The target was the glycerol-3-phosphate responsive antiterminator from Eubacteriales.

Target sequence: MNQEFVEALERNPVIAAIFDSSDLEEALASPCEVIFLLSGNICELKELIHRVHAAGKKMYIHIDLLEGVANDRSAIQFLKTHFYPDGIITTKAVVAKHAREEGVFVIQRFFLLDSKSYETVRKTVKNGDADAIEILPGILPEIIHQISQCSSVPVIAGGLIRTKKNAMDSLAMGAMGVSTSCKTLWNM

Starting minibinder: MSEFFRRLADRYGPDQAFIYEAARGRLRNAWLRRNGREPTEAELDAVVERYAERVDRSRRRRR

Predicted starting complex, target first:
């Protein structure tokens, strides 16, 4: 499970972050192997996932931002058994816990606003409470370095990654992947 | 620029070589767990080289 995510990012560490189905065609045409769906609704979801899998790629779905789906354990179980996403993304520790209990790969997303949010990330990676983490903003290479040194799970840099230098700096400091909605970076 | 990195960049291009080199820290940690000692610079270069070759092979197969 973790191995497939890691292997895809080893082949191409750039994650295509998309906000609606109109961006999917361009993401599928890109070298990116991992796609994050950061907005959407349940009515389109099955087809989107099917198209991604038909292209040999993986899709992770931000469940907090998915219209028509609750964030409880039953909703996660329903997504697992009927839609077969490669995993979910959530900012909420309780949702991450539900996902792990259901055997669903979970990426926990953290916004680094202050020292308290930083310590929460450290605790999460130390305890292994998520299968991977995403740190926002993704342009803080020293913070990425610090977290990567103590993390037992992949660290993804996301948010405000707009240039090749932004992406490369975070990768050099230990990010396993970089998430960006900047389409030119999908083809870097 | 190190001689090792130059060889990597000559084979894979500078961007891809940079990405492979970025894995060095993770590979050192795995070596330490497996072998119980720090690798020499030559040993770690060899590990990075094998890593790059494995990943490059995987990338070509998916084309």
């Amino acid at each position: 499970m973790n191995q497939e995510f890691v292997e895809a990012l080893e082949r191409n560490p750039v994650i295509a972050a998309i906000f609606d189905s109109s961006d999917l065609e361009e993401a599928l045409a890109s070298p990116c192997e991992v796609i994050f769906l950061l907005s959407g609704n349940i009515c389109e979801l099955k087809e989107l996932i099917h198209r991604v899998h038909a292209a040999g790629k993986k899709m992770y779905i931000h469940i907090d931002l998915l219209e028509g789906v609750a964030n409880d354990r039953s909703a996660i179980q329903f997504l697992k058994t009927h839609f077969y996403p490669d995993g979910i993304i959530t900012t909420k520790a309780v949702v991450a816990k539900h996902a792990r209990e259901e055997g669903v790969f979970v990426i926990q997303r953290f916004f680094l606003l202050d020292s308290k949010s930083y310590e929460t990330v450290r605790k999460t990676v130390k305890n292994g409470d998520a299968d991977a983490i995403e740190i926002l903003p993704g342009i803080l290479p020293e913070i990425i370095h610090q977290i990567s040194q103590c993390s037992s799970v992949p660290v993804i840099a996301g948010g405000l990654i707009r240039t090749k230098k932004n992406a490369m700096d975070s990768l050099a400091m230990g990010a396993m992947g970089v998430s960006t909605s900047c389409k030119t970076l999908w083809n870097m | 620029m190190s001689e090792f990195f130059r060889r990597l960049a000559d084979r894979y291009g500078p961007d891809q070589a940079f990405i492979y080199e970025a894995a060095r820290g993770r590979l050192r940690n795995a070596w330490l767990r497996r072998n119980g000692r720090e690798p020499t610079e030559a040993e770690l270069d060899a590990v990075v080289e094998r890593y790059a070759e494995r990943v490059d092979r995987s990338r070509r197969r998916r084309r």

All structures and outcomes described here were computed, and no binding was measured.

## Variant 1: positions 29 and 33

With N29I and R33K, both in the binder's second helix, the modelled interface improved. Neither Asn29 nor Arg33 had held a steady contact. Ile29 now lay against the target's His145, Ser148 and Gln149, while Lys33 hydrogen-bonded to the target backbone at Ser148, Gln149 and Ser151. This new foothold apparently outweighed losses elsewhere, including the salt bridge from binder Asp15 to target Lys164. Both edits were carried forward.

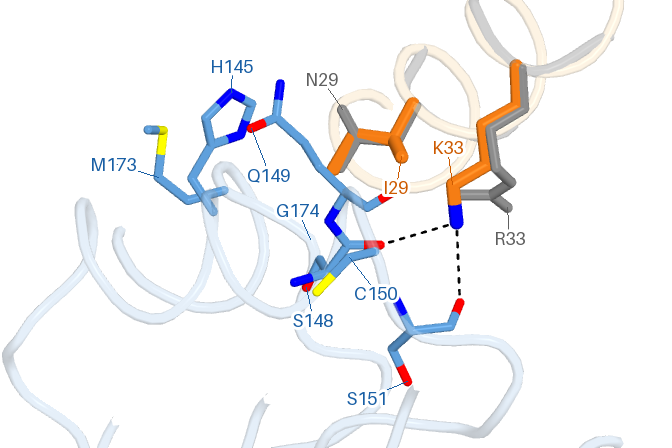
N29I and R33K near target His145, Ser148, Gln149 and Ser151, with the old side chains (gray) overlaid on the new pose, the new ones in orange and target residues in blue. Here and below, any dashes link polar atoms that lie close in one sampled model; some don't hold up in repeat predictions, and the text doesn't count them.

## Variant 2: positions 28, 51, 54 and 62

The combination of R28P, Y51H, R54K and R62N was computed to be strongly unfavorable. In the binder's third helix, His51 and Lys54 preserved the contacts with target Glu10. Asn62, however, lost the arginine's salt bridge to target Glu33 and its hydrogen bond to the Gly56 backbone. Proline also tends to disrupt helices, and Pro28 may have disturbed nearby Lys33, which lost part of its hold on the target.

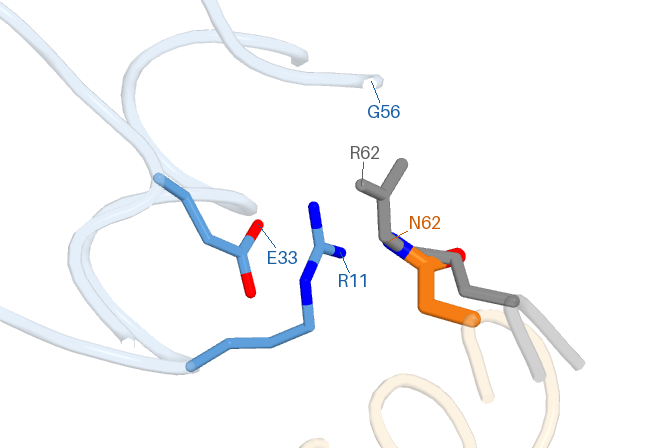
R62N beside target Arg11, Glu33 and Gly56.

## Variant 3: positions 26 and 58

R26Y with S58Q underperformed by a wide margin in silico. Binder Arg26 had rested against target Gly174 and Met176, but tyrosine kept only Met176. Gln58 gave up the serine's hydrogen bond to target Arg11. Binder Ala22 and Ile29 also lost contact with target Leu171 and His145, respectively, suggesting that the rigid ring might have unseated the second helix.

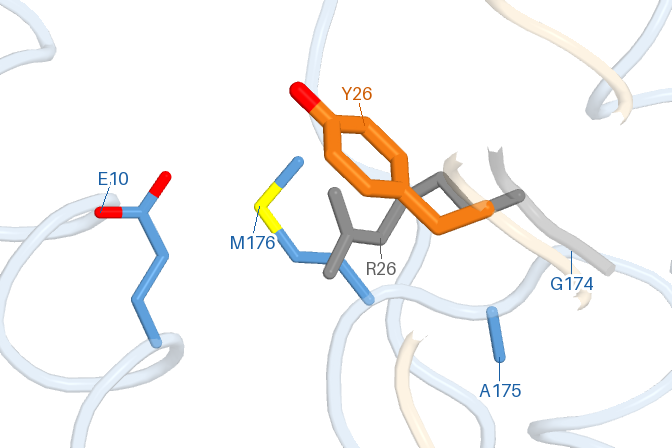
R26Y with target Glu10, Gly174, Ala175 and Met176.

## Variant 4: positions 28, 51, 54 and 55

A variant carrying R28S, Y51F, R54E and V55E was expected to be a much weaker binder. Phe51 still touched target Glu10, but Glu54 lost the salt bridge to it, and Glu55 put a negative charge beside it where valine had offered a nonpolar surface. Repulsion plausibly loosened the third helix, since binder Ser58, Arg59 and Arg62 also lost interactions. A new salt bridge from binder Arg26 to Glu10 did not compensate.

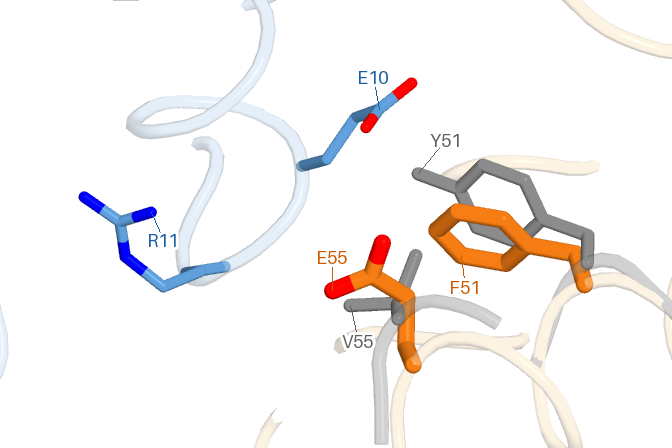
V55E and Y51F next to target Glu10 and Arg11.

## Variant 5: positions 28 and 29

After R28V and I29L, the modelled interface deteriorated sharply. Leu29 kept none of the isoleucine's contacts with target His145, Ser148 and Gln149, and Val28 lost the arginine's faint touch on His145. The binder shifted, regaining some starting contacts while Lys33 lost part of its grip. Isoleucine's shape may suit this surface better than leucine's, although valine, a poor helix former, could also have been responsible.

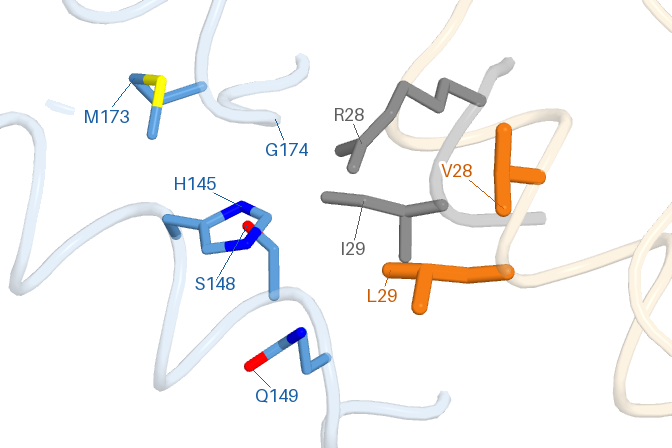
I29L and R28V near target His145, Ser148 and Gln149.

## Variant 6: position 18

F18W, in the second helix, was predicted to be helpful. Binder Phe18 had touched only target Met168. The larger tryptophan spanned Pro13, Met168 and Met188, and formed a hydrogen bond to the Met188 backbone. Proline and methionine make good nonpolar partners for an aromatic ring, so fuller coverage of this patch probably explained the gain. The edit joined the best design so far.

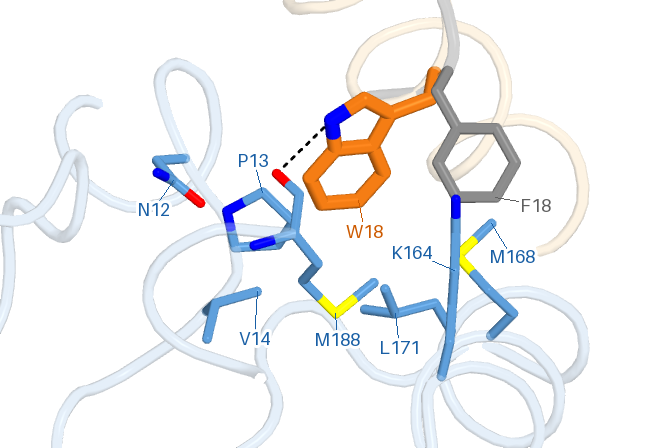
F18W among target Pro13, Met168, Leu171 and Met188.

## Variant 7: positions 16 and 54

Together, Q16M and R54L were computed to be unfavorable. Binder Met16 merely grazed target Arg11, as glutamine had. Leu54 could not replace the arginine's salt bridge to target Glu10 and made no steady contact. The missing charge pair was the likelier cause, though the edits were not tested separately.

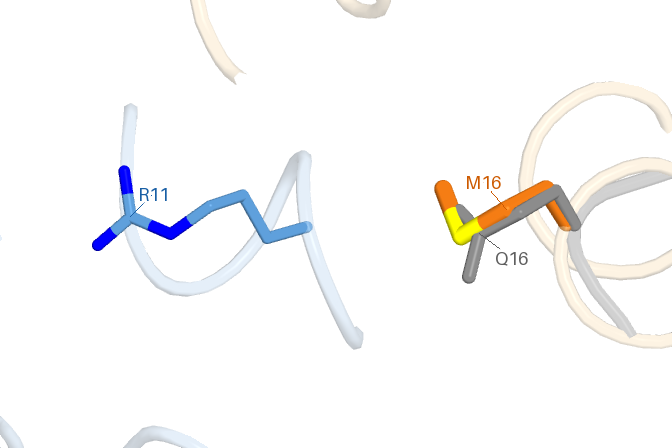
Q16M beside target Arg11.

## Variant 8: position 58

S58E was predicted to be harmless, but brought no gain and was not kept. In the best design so far, binder Ser58 had no steady contact to lose. Glutamate came near the like charges of target Glu7 and Glu10, yet may have had enough room to avoid a real penalty.

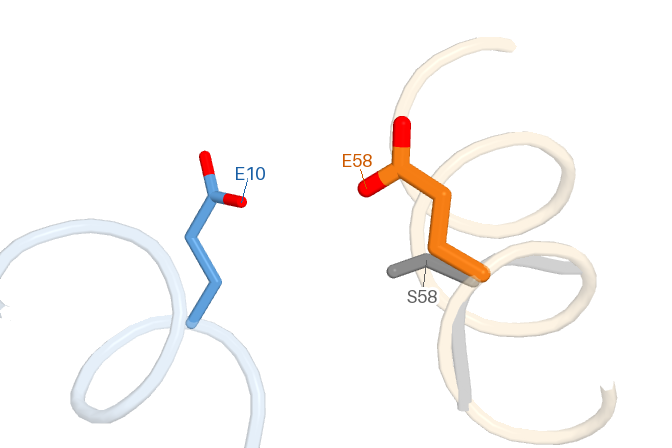
S58E near target Glu10.

## Variant 9: positions 16, 19, 51 and 59

The variant with Q16R, I19V, Y51F and R59Y outperformed the best design so far in silico. Binder Arg16 hydrogen-bonded to the backbone of target Arg11, a residue that glutamine had only brushed. Val19 kept the contact with target Pro13 while giving up those with Arg11 and Asn12, and Phe51 stayed against Glu10. Tyr59 lay along Arg11 as arginine had, but without a like charge.

The added hydrogen bond and reduced repulsion were both plausible contributors. No edit could be credited alone, and all four were carried forward.

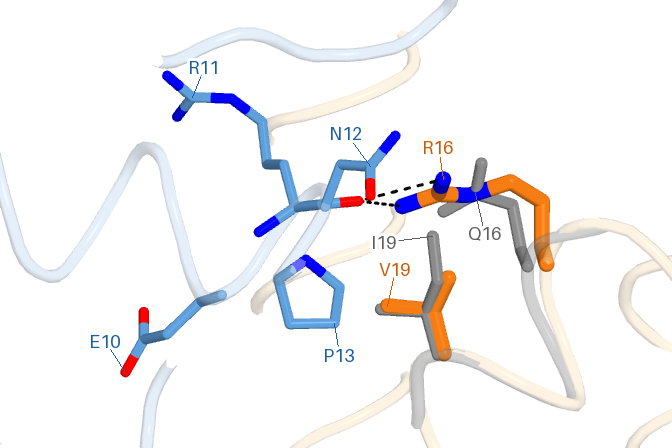
I19V and Q16R with target Glu10, Arg11, Asn12 and Pro13.

## Variant 10: positions 19, 28, 33 and 51

V19A, R28E, K33V and F51H were collectively predicted to be very harmful. The binder could no longer be placed reliably on the target, so its new contacts could not be read. Chemically, Ala19 offered less surface to target Pro13, and Val33 lacked the amino group with which lysine could reach the backbone at Ser148 and Ser151. Several anchors may have weakened at once.

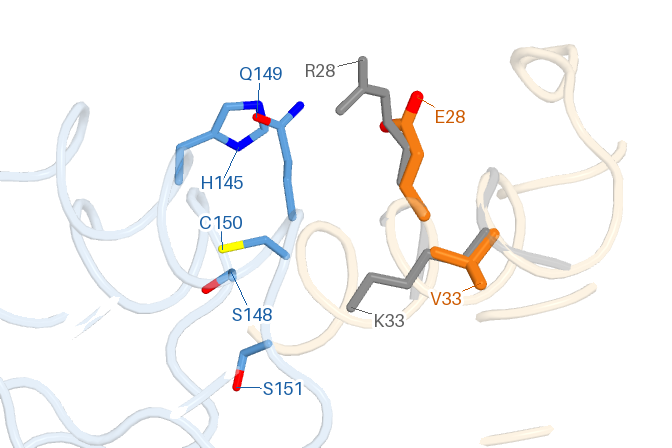
K33V and R28E, laid onto the earlier design's pose, near target His145, Ser148, Gln149 and Ser151.

## Variant 11: position 19

V19A alone was computed to be strongly unfavorable. Valine had sat against target Pro13, whereas alanine scarcely reached it. Binder Arg16 also lost its hydrogen bond to the target Arg11 backbone, and a new one from Tyr59 did not make up for it. Position 19 seemed to need more bulk than a methyl group, and this edit could account for much of the previous variant's decline.

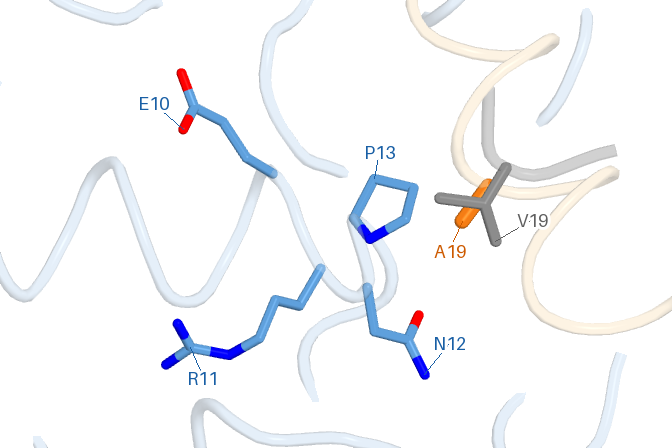
V19A facing target Arg11, Asn12 and Pro13.

## Variant 12: position 61

R61A left the modelled interface essentially unchanged and was not retained. Near the end of the binder's third helix, neither arginine nor alanine made steady contact with the target, so shortening this side chain probably removed nothing that the interface used.

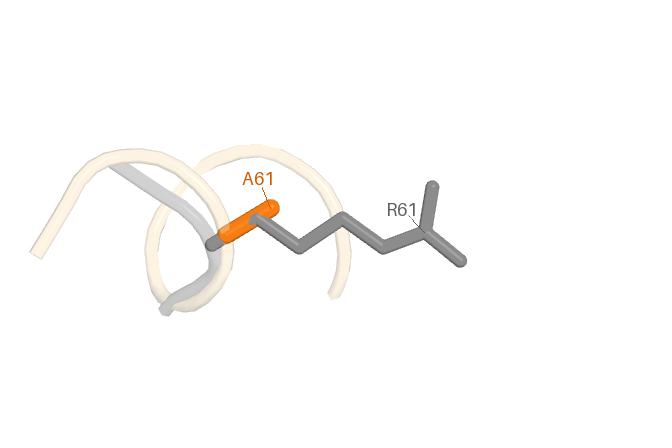
R61A, with no target residue close enough to be drawn.

## Variant 13: positions 19, 51, 54 and 62

With V19Y, F51K, R54D and R62E, the design was expected to be a far weaker binder. Tyr19 touched target Arg11, Asn12 and Pro13 and hydrogen-bonded to Asn12, while Lys51 formed a salt bridge with target Glu10. But Asp54 and Glu62 lost all the steady contacts of the arginines they replaced, and binder Arg16 and Ser58 lost their hydrogen bonds to Arg11. Reversing the charges that had paired with target Glu10 and Glu33 may have cost more than the new contacts supplied.

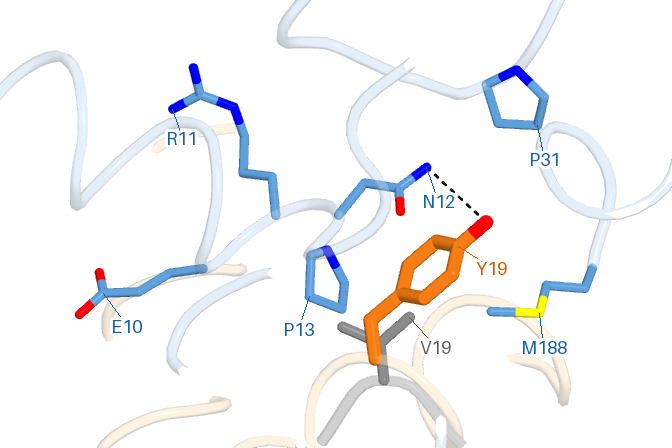
V19Y with target Arg11, Asn12 and Pro13.

## Variant 14: position 58

S58D was computed to be neutral, and serine stayed. Binder Ser58 had hydrogen-bonded to target Arg11 in the best design so far, and aspartate turned this into a salt bridge. Meanwhile, binder Arg62 lost its links to target Glu33 and Gly56, so the gain and losses may have cancelled.

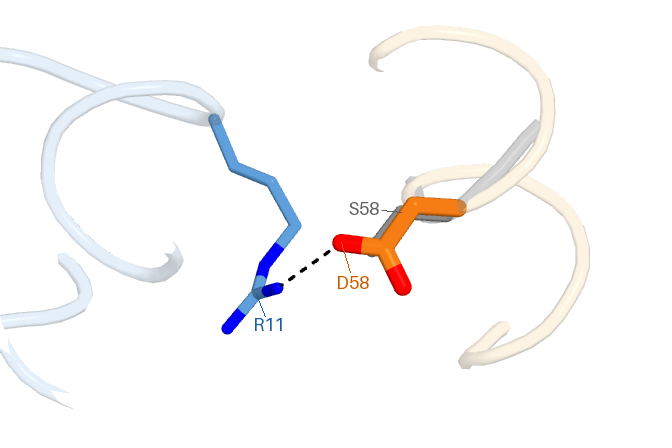
S58D beside target Arg11.

## Variant 15: positions 18 and 59

W18F and R59's return through Y59R, both restoring starting residues, made the modelled interface deteriorate markedly. Binder Phe18 only skimmed target Lys164 and Met168, giving up the tryptophan's reach to Pro13 and Met188. Arg59 still touched target Arg11 but brought back a like charge. The result agreed with the earlier benefit of tryptophan alone, although position 59 may have contributed.

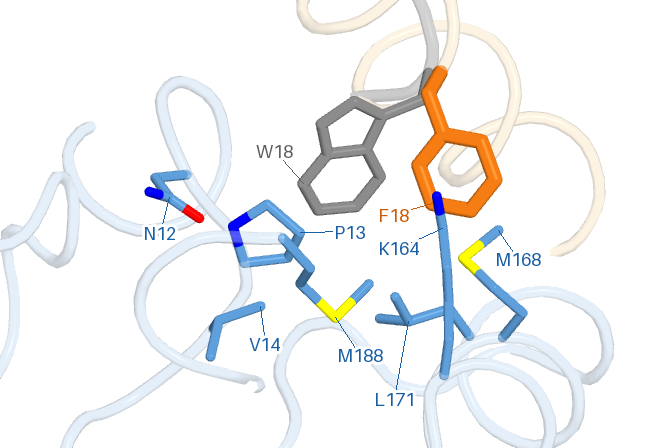
W18F among target Pro13, Lys164, Met168 and Met188.

## Variant 16: position 33

K33R performed about the same as the best design so far in silico, and lysine was kept. Arginine retained the hydrogen bonds to the target backbone at Ser148 and Ser151, and traded packing against Gln149 for a hydrogen bond to its backbone. Either long, basic side chain seemed to serve. This hinted that Ile29 had mattered more in the first variant, though N29I was never tested alone.

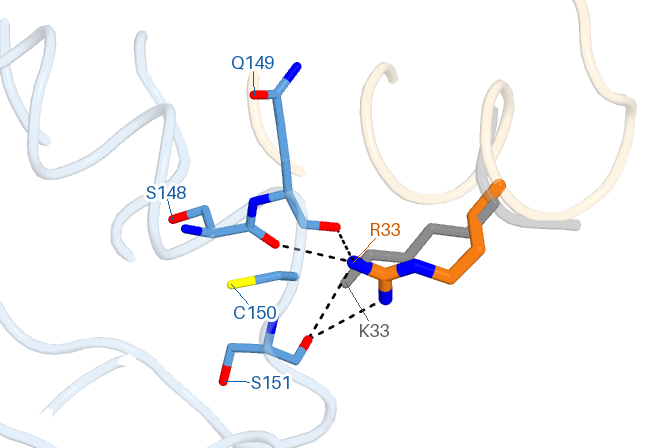
K33R with target Ser148, Gln149, Cys150 and Ser151.

## What the target wants from a binder

The best design overall was variant 9, which carried Q16R, F18W, I19V, N29I, R33K, Y51F and R59Y. It was expected to be a far stronger binder than the starting design, and its interface was predicted with confidence.

Final sequence: MSEFFRRLADRYGPDRAWVYEAARGRLRIAWLKRNGREPTEAELDAVVERFAERVDRSYRRRR

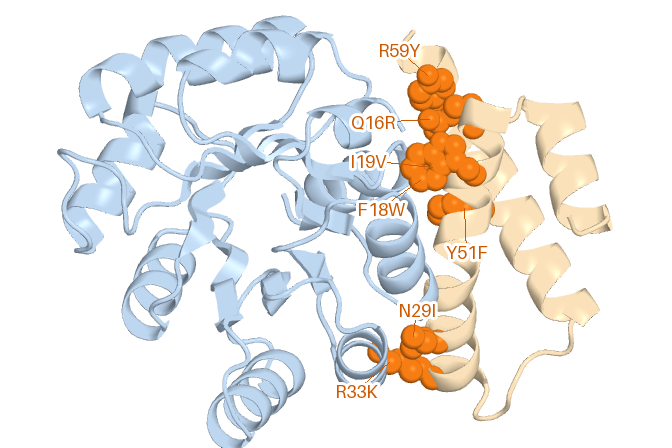
The whole final complex, with the target in pale blue, the binder in pale orange and the side chains that differ from the start as orange spheres.

On the binder's second helix, the predictions favored tryptophan at 18, covering target Pro13, Met168 and Met188, and a branched nonpolar residue such as valine at 19, against Pro13. These positions had the clearest support from single edits. The favored design also had Arg16 at the target's Arg11 backbone, Ala22 against Leu171, Arg26 along Gly174 and Met176, Ile29 against His145 and Ser148, and lysine or arginine at 33 to bond to the backbone around Ser148 and Ser151.

On the third helix, the predictions favored positive charges at 54 and 62, paired with target Glu10 and Glu33, and uncharged side chains at 51, 55 and 59, lying against the target's Glu10 and Arg11. This evidence came from combined edits and was less certain. Position 58 tolerated acidic residues, and 61 tolerated alanine.

The predictions argued against smaller side chains at binder positions 18 and 19 and, more tentatively, against acidic residues at 54, 55 and 62, tyrosine at 26 and leucine at 29. Every variant that replaced binder Arg28 also fared much worse in silico. It was never changed alone and its faint contact did not explain the pattern, but keeping it would be the cautious choice.